The starting design is an antibody Fv modelled against a largely helical surface of a lysozyme inhibitor LprI family protein from Pantoea. All structures and outcomes here are computed predictions, untested by experiment.

Target: MYGSQKKLGEQYAGIVVDTQRNWLKFRDGQCHLEAFAAKEGSNPYDFTTNLCIYRMDTERTAVLKLLPY

Starting design: VH: QVQLQQPGAELVKPGASVKLSCKASGYIPLFYYMHWVKQRPGHGLEWIGEIEVSLGLANYNEKIQKKATLTADKSSSTAFMQLSSLTSEDSAVYYCARGLNIYALAVWGAGTTVTVSS VL: DILLTQSPAILSVSPGERVSFSCRASQSVGSDLHWYQQRTNGSPRLLIKYASTLASGIPSRFSGSGSGTDFTLSINSVESEDIANYYCQQDDSVPLTFGSGTKLEIK

Backbone model:
Amino acid sequence: MYGSQKKLGEQYAGIVVDTQRNWLKFRDGQCHLEAFAAKEGSNPYDFTTNLCIYRMDTERTAVLKLLPY
Amino acid sequence: QVQLQQPGAELVKPGASVKLSCKASGYIPLFYYMHWVKQRPGHGLEWIGEIEVSLGLANYNEKIQKKATLTADKSSSTAFMQLSSLTSEDSAVYYCARGLNIYALAVWGAGTTVTVSS
Amino acid sequence: DILLTQSPAILSVSPGERVSFSCRASQSVGSDLHWYQQRTNGSPRLLIKYASTLASGIPSRFSGSGSGTDFTLSINSVESEDIANYYCQQDDSVPLTFGSGTKLEIK
Repeated sequence: MYGSQKKLGEQYAGIVVDTQRNWLKFRDGQCHLEAFAAKEGSNPYDFTTNLCIYRMDTERTAVLKLLPY
Repeated sequence: QVQLQQPGAELVKPGASVKLSCKASGYIPLFYYMHWVKQRPGHGLEWIGEIEVSLGLANYNEKIQKKATLTADKSSSTAFMQLSSLTSEDSAVYYCARGLNIYALAVWGAGTTVTVSS
Repeated sequence: DILLTQSPAILSVSPGERVSFSCRASQSVGSDLHWYQQRTNGSPRLLIKYASTLASGIPSRFSGSGSGTDFTLSINSVESEDIANYYCQQDDSVPLTFGSGTKLEIK
């Protein structure tokens, strides 16, 4: 995936890098919101956070497959 | 528990290269950034860069990009930093670190002490 | 680059006293400001995330406040184990930057 991105040009590769960084910020914010009712460091917080991360990572993988190589 | 394992020390000669490793264990999400931080003796912390381990996407501090190359092996959950053309200014402790959430660096390796001497 | 200025360079206090650490950013970082403790020969340890949220496992004597450009880390009753260097760090924008640090000494 990284090598194909470079083939489309350095500008495209830079946009992918920035987009993925911003998406990770969004994922972590979203998962904090979903676990907000639980105390951080508690088992319910960790469980909710981990499920949220798994769900969003799965969705992101499908979205990334739509990108041109 | 999430842990980051780094070798303790590397002794290298000026002009050589070294490849530092950082192996993650415990819960590891599919997408996450591994960060690298330099600390020279008597100095503070300097961010070198970051790599998204699954995709191999790296961002660099502009000053360090000419010195460092970040790579990763997704299958072993290991991030690497190669430092090239070493000088005495590169003698430092090099930490890897990651967030449990991306913004805050909640997990740090013990650091690798790189000593560049002739 | 966002410059983080920590002052003073050294704080010297007696056990049980309240101490505050200052971090000022050269431009607004919102609440994307984190605090770390580093004991001699140790790795940095996350204390406060997002300006004011106590990290997991950190004693309640630690607290953080501020937003935008002015941030404060406080210890309400200093203990001997708190002897360390303290760093602020922003991740609002790349490159990530750390403050120069404040050393806490106990009299």

Heavy and light chain residues carry the prefixes H: and L:, and target residues carry none. Numbering runs sequentially along each chain rather than by an antibody scheme.

The heavy chain makes most of the contacts. In CDR-H1, H:F31 lies against W23, D57, R60 and L64, and H:Y33 against R21 and L24. CDR-H2 covers V16, V17 and Q20, while CDR-H3 meets K25 and D28. Salt bridges join H:E50 to R21 and L:K49 to E40. Each round mutates the template, the best design so far, and is judged against it.

Should a variant with P to V at position H:29, F to L at H:31 and Y to I at H:32 be considered a gain in binding? No, it is predicted to lose binding. Positions H:29 and H:32 only graze the target either way, while H:L31 no longer reaches L64. The H:E50 salt bridge also disappears, although L:D91 forms one with K25. Losing the ring may matter, but three simultaneous mutations leave the cause open.

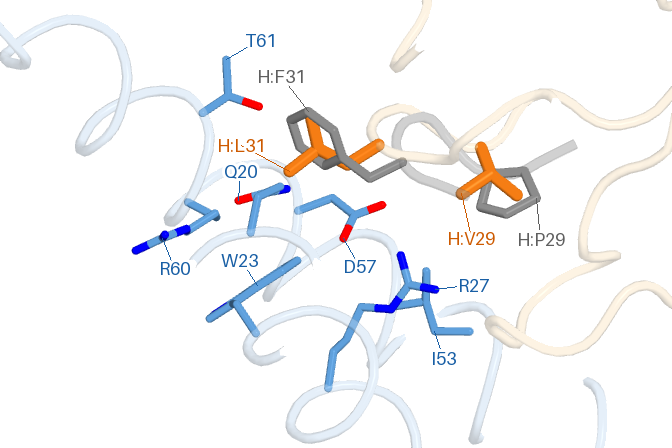
F to L at H:31 and P to V at H:29 near W23, R27 and D57, with old side chains gray, new ones orange and target residues blue. The close-ups each come from a single predicted structure, whose polar contacts are dashed; some don't hold up in repeat predictions, and the text doesn't count them.

Would passing over L to K at position H:30 mean missing a better binder? No, predicted binding is about the same, so the template stays. Lysine keeps leucine's packing and backbone hydrogen bond with D57, and adds a hydrogen bond to T61. That bond may merely repay the cost of taking a charged group partly out of water.

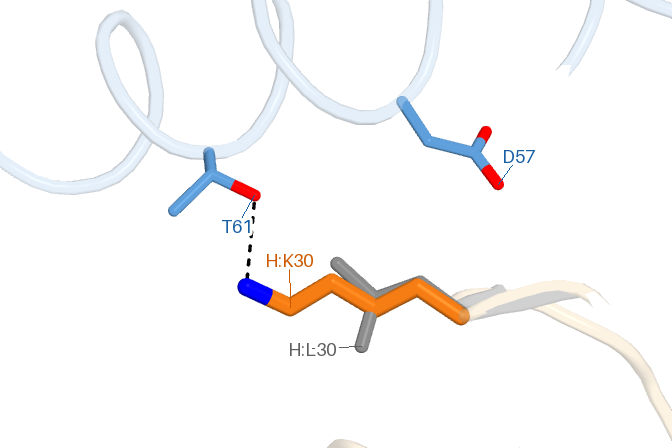
L to K at H:30, beside D57 and T61.

How does binding shift, if at all, with I to G at position H:102, Y to F at H:103 and L to I at L:96? It is predicted to shift upward, and all three enter the template. Glycine gives up packing on D28 but keeps the backbone hydrogen bond. Where tyrosine packed only against K25, H:F103 also covers R21 and L24, and L:96 still just brushes R21. Plausibly a ring without a hydroxyl settles better among the carbon-rich parts of these side chains, though its share is not isolated.

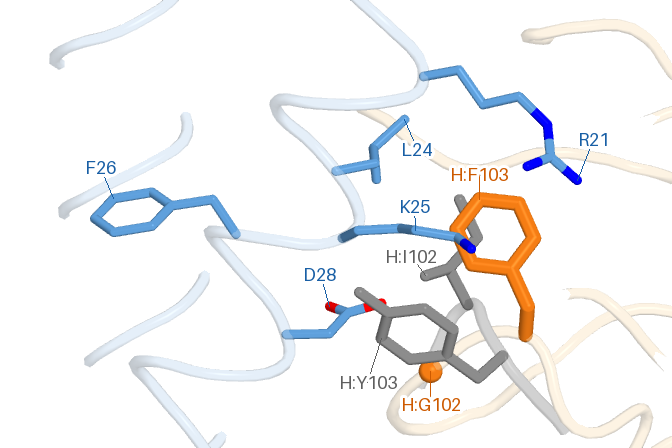
Y to F at H:103 and I to G at H:102, with R21, L24, K25 and D28.

If F to Y at position H:103 and D to W at L:32 were made, would binding suffer? Yes, the model expects it to. The restored tyrosine leaves R21 and L24 and lies against K25 and D28, supporting the idea that the hydroxyl fits poorly. Tryptophan packs on K25 but removes a negative charge near that lysine, which could also contribute.

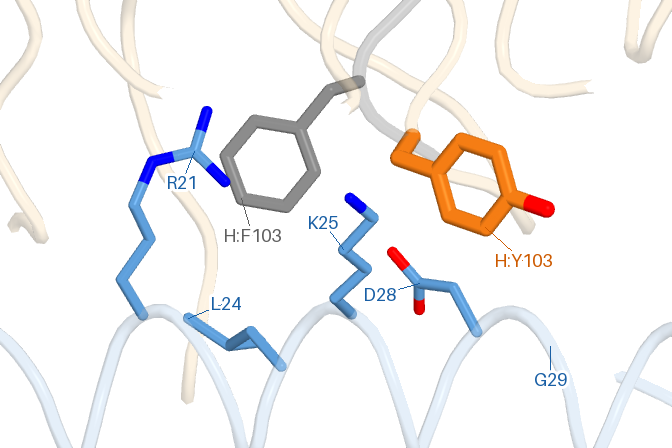
F to Y at H:103, with R21, L24, K25 and D28.

Do L to I at position H:30, N to G at H:59 and N to G at H:101 add up to a gain? No, the predicted effect is neutral, and none is kept. Isoleucine holds the same D57 contacts. The glycines give up a faint touch on V17 and a hydrogen bond to Y45, while H:F31 gains contacts with D57 and T61. The changes may be minor or may cancel.

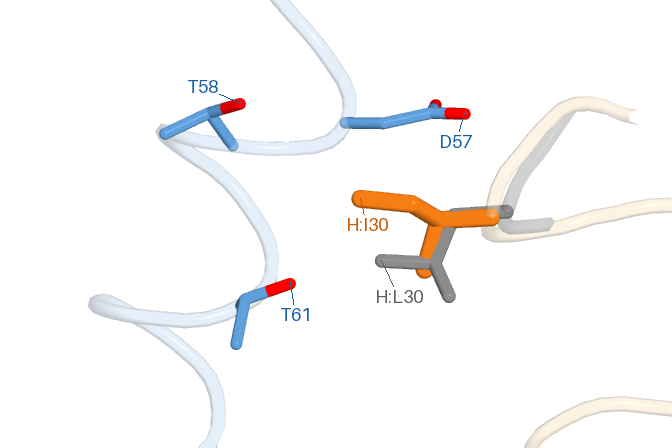
L to I at H:30, beside D57, T58 and T61.

Would dropping L to N at position H:30 from the panel forfeit a better binder? No, it is expected to bind about as well as the template, which stands. Like lysine, asparagine keeps the D57 contacts and bonds to T61. This position seems tolerant, probably because its bond to D57 comes from the backbone.

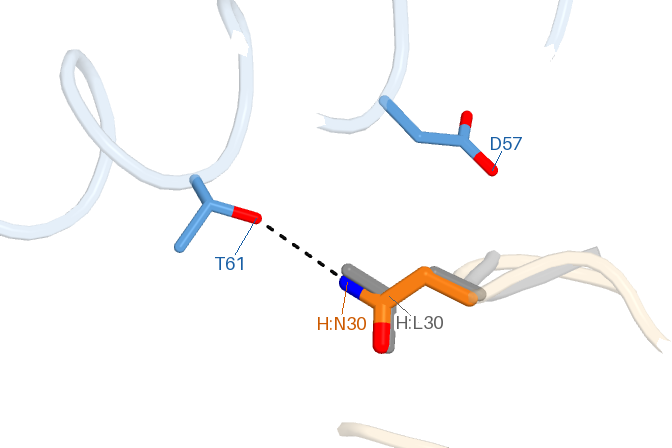
L to N at H:30, beside D57 and T61.

Which way does binding move with L to F at position H:57, A to E at H:58 and G to K at H:102? Computed binding stays level, so the template is unchanged. The larger ring adds Y2 and V16 to leucine's contacts with V17 and Q20, and H:58 stays clear of the target. Lysine trades the backbone bond to D28 for packing against the target's H32, perhaps offsetting any benefit from the ring.

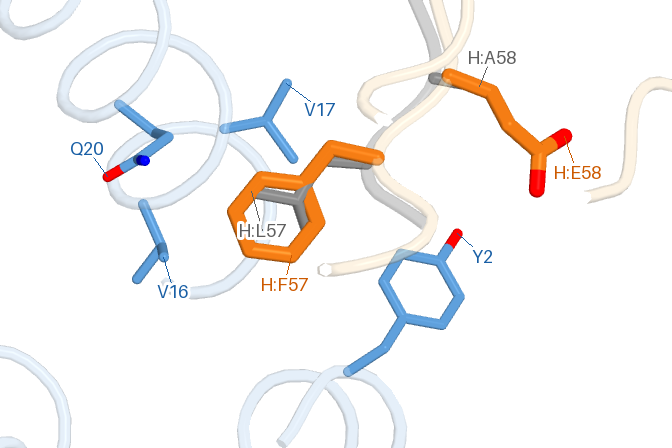
L to F at H:57 and A to E at H:58, with Y2, V16, V17 and Q20.

Would Y to H at position H:33 together with N to S at H:101 harm binding? Yes, it is predicted to suffer. Histidine still lies against R21 and L24, but serine loses the Y45 hydrogen bond and H:L57 slips off Q20. Since that bond vanished without a net penalty in round five, the smaller, more polar ring at H:33 is the likelier, though unproven, cause.

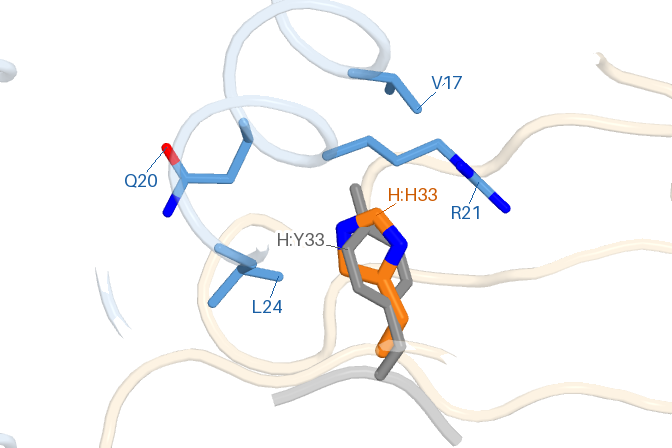
Y to H at H:33, with V17, Q20, R21 and L24.

Does E to L at position H:52 count as a gain-of-binding mutation? No, it loses binding in the model. Glutamate only skims Q20 and L24, whereas leucine packs on Q20. Both H:L55 and H:L57 then lose their hold on Q20, so the new contact seems to come at its neighbours' expense.

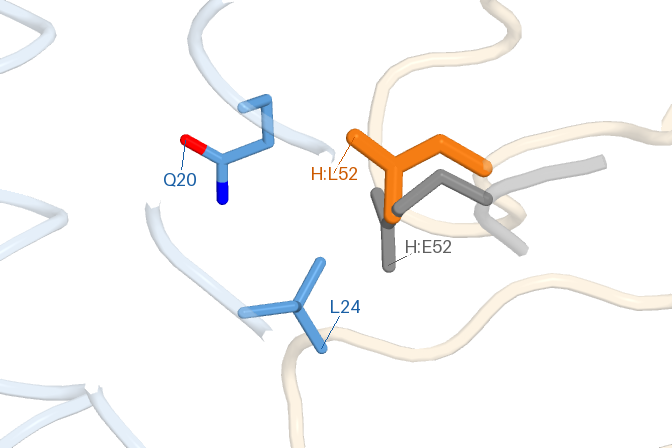
E to L at H:52, beside Q20 and L24.

If E to S at position H:52 and L to I at H:55 were set aside, would a better binder be missed? No, predicted binding declines. Serine makes no lasting contact, isoleucine stays on Q20, and H:L57 exchanges Q20 for A13. Both replacements of H:E52 accompany this loosening from Q20, hinting that glutamate helps position the loop, although H:I55 may share the blame here.

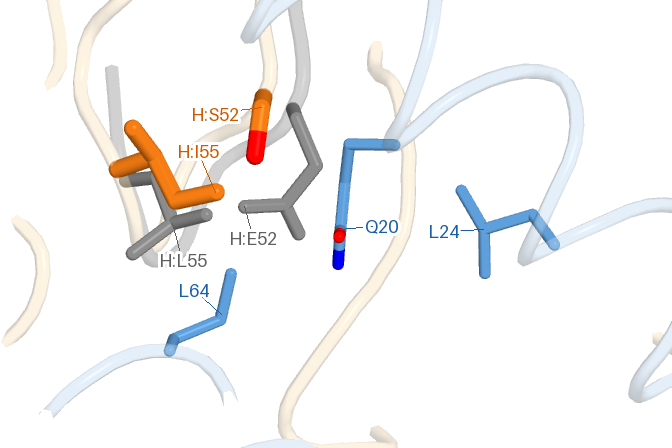
L to I at H:55 and E to S at H:52, with Q20, L24 and L64.

What happens to binding with L to P at position H:57, F to I at H:103 and D to S at L:32? The prediction shifts downward. Proline keeps V17 but loses Q20, isoleucine keeps K25 but loses R21 and L24, and serine loses the light touch on K25. Each covers less of the target, so any could contribute.

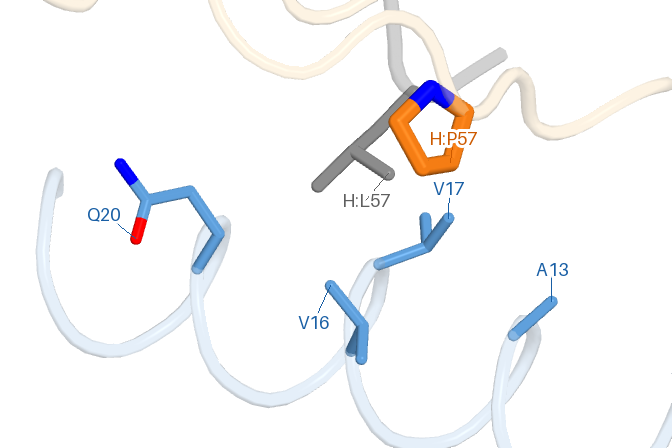
L to P at H:57, with A13, V16, V17 and Q20.

If Y to F at position H:33 were made, would binding suffer? No, it is predicted to improve, and H:F33 joins the template. The ring keeps R21 and L24 and adds V17, while H:E52 takes over from H:L57 in packing on Q20. This mutation removes only a hydroxyl, suggesting that the patch prefers a nonpolar ring, which also fits the histidine result.

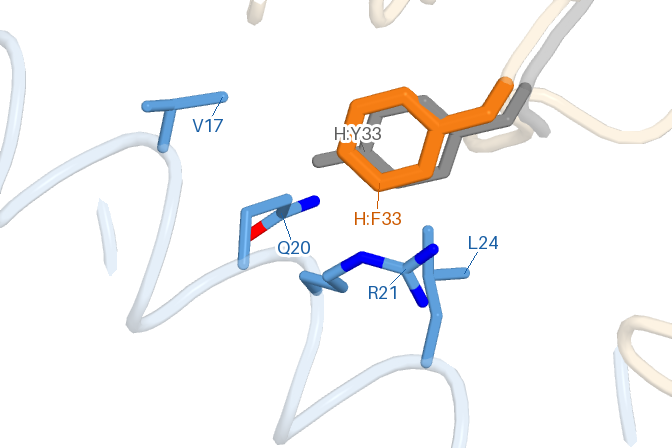
Y to F at H:33, with V17, Q20, R21 and L24.

Should F to S at position H:31 be considered a gain? No, the predicted loss of binding is large. Serine makes backbone hydrogen bonds to R27 and D57, but all the packing against W23, D57, R60 and L64 goes, as does the L:D91 hydrogen bond with K25. With only one mutation involved, this strongly suggests that the buried ring is an anchor.

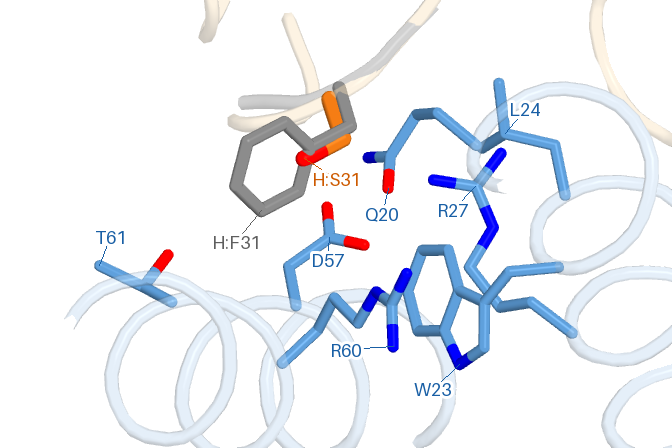
F to S at H:31, with W23, R27, D57 and R60.

Would leaving out L to F at position H:30, N to Y at H:59 and G to R at H:102 mean missing a better binder? No, binding is expected to decline. H:F30 keeps the D57 contacts, but H:Y59 holds V17 more loosely. Arginine reaches the target's H32 and forms a salt bridge with E40, while losing the backbone bond to D28. The new charge pair does not rescue this combination, and the contacts single out no culprit.

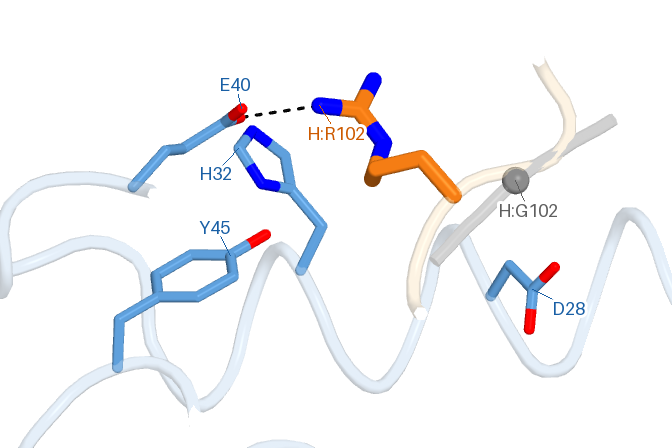
G to R at H:102, with the target's D28, H32, E40 and Y45.

How does binding respond to F to H at position H:31 and G to M at H:102? It moves downward in the model. Histidine adds hydrogen bonds to Q20 and T61 and still packs on W23, D57 and R60, but it misses L64, as leucine and serine did. Methionine keeps the D28 bond and adds packing there. Polar bonds probably substitute poorly for phenylalanine's hydrophobic fit, though methionine's part is unresolved.

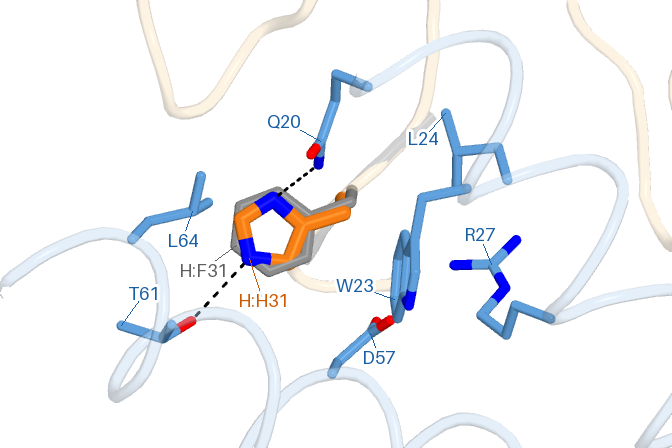
F to H at H:31, with Q20, W23, D57, T61 and L64.

Would binding suffer from L to K at position H:30 with A to T at H:106? No, it is predicted to improve, and both are kept. Lysine again adds a hydrogen bond to T61, while H:106 makes no lasting contact before or after. Elsewhere, H:Y27 bonds to the N50 backbone, H:F33 gains Q20 and H:E50 packs on R21. Lysine alone was neutral on an earlier template, so threonine may act indirectly or the changed background may matter.

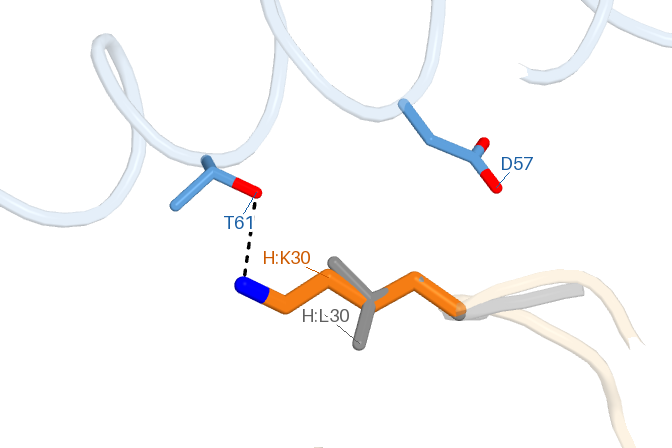
L to K at H:30, beside D57 and T61.

This design is the best overall, predicted to bind far better than the start, with a confidently modelled interface. It carries H:K30, H:F33, H:G102, H:F103, H:T106 and L:I96.

Final design: VH: QVQLQQPGAELVKPGASVKLSCKASGYIPKFYFMHWVKQRPGHGLEWIGEIEVSLGLANYNEKIQKKATLTADKSSSTAFMQLSSLTSEDSAVYYCARGLNGFALTVWGAGTTVTVSS VL: DILLTQSPAILSVSPGERVSFSCRASQSVGSDLHWYQQRTNGSPRLLIKYASTLASGIPSRFSGSGSGTDFTLSINSVESEDIANYYCQQDDSVPITFGSGTKLEIK

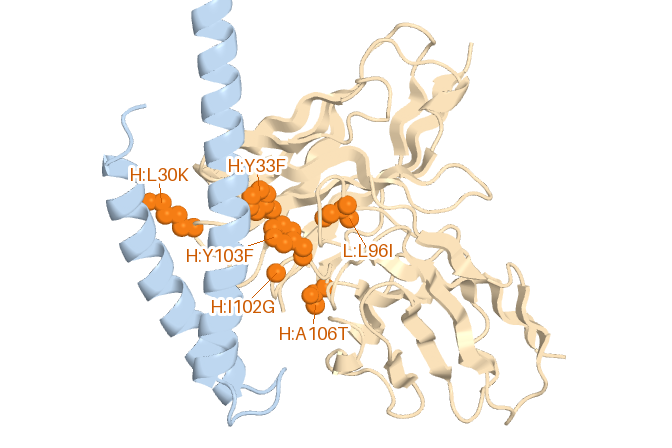
The final complex, with the target pale blue, the binder pale orange and side chains that differ from the start as orange spheres.

For this target, the predictions favor three nonpolar aromatic rings: H:F31 against W23, R60 and L64, H:F33 across V17, Q20, R21 and L24, and H:F103 against R21, L24 and K25. Single mutations support the first two, while the third rests on combined changes. Around them, the favored design pairs H:E50 with R21, L:D32 and L:D91 with K25, and L:K49 with E40, and keeps H:E52 and H:L55 at Q20 and H:L57 on V16 and V17. Backbone hydrogen bonds tie H:30 to D57 and H:102 to D28. The first position tolerates varied side chains, and glycine suffices at the second. The predictions argue against shrinking the three rings, making them more polar or replacing H:E52, and an extra hydrogen bond or salt bridge is no guarantee of better binding.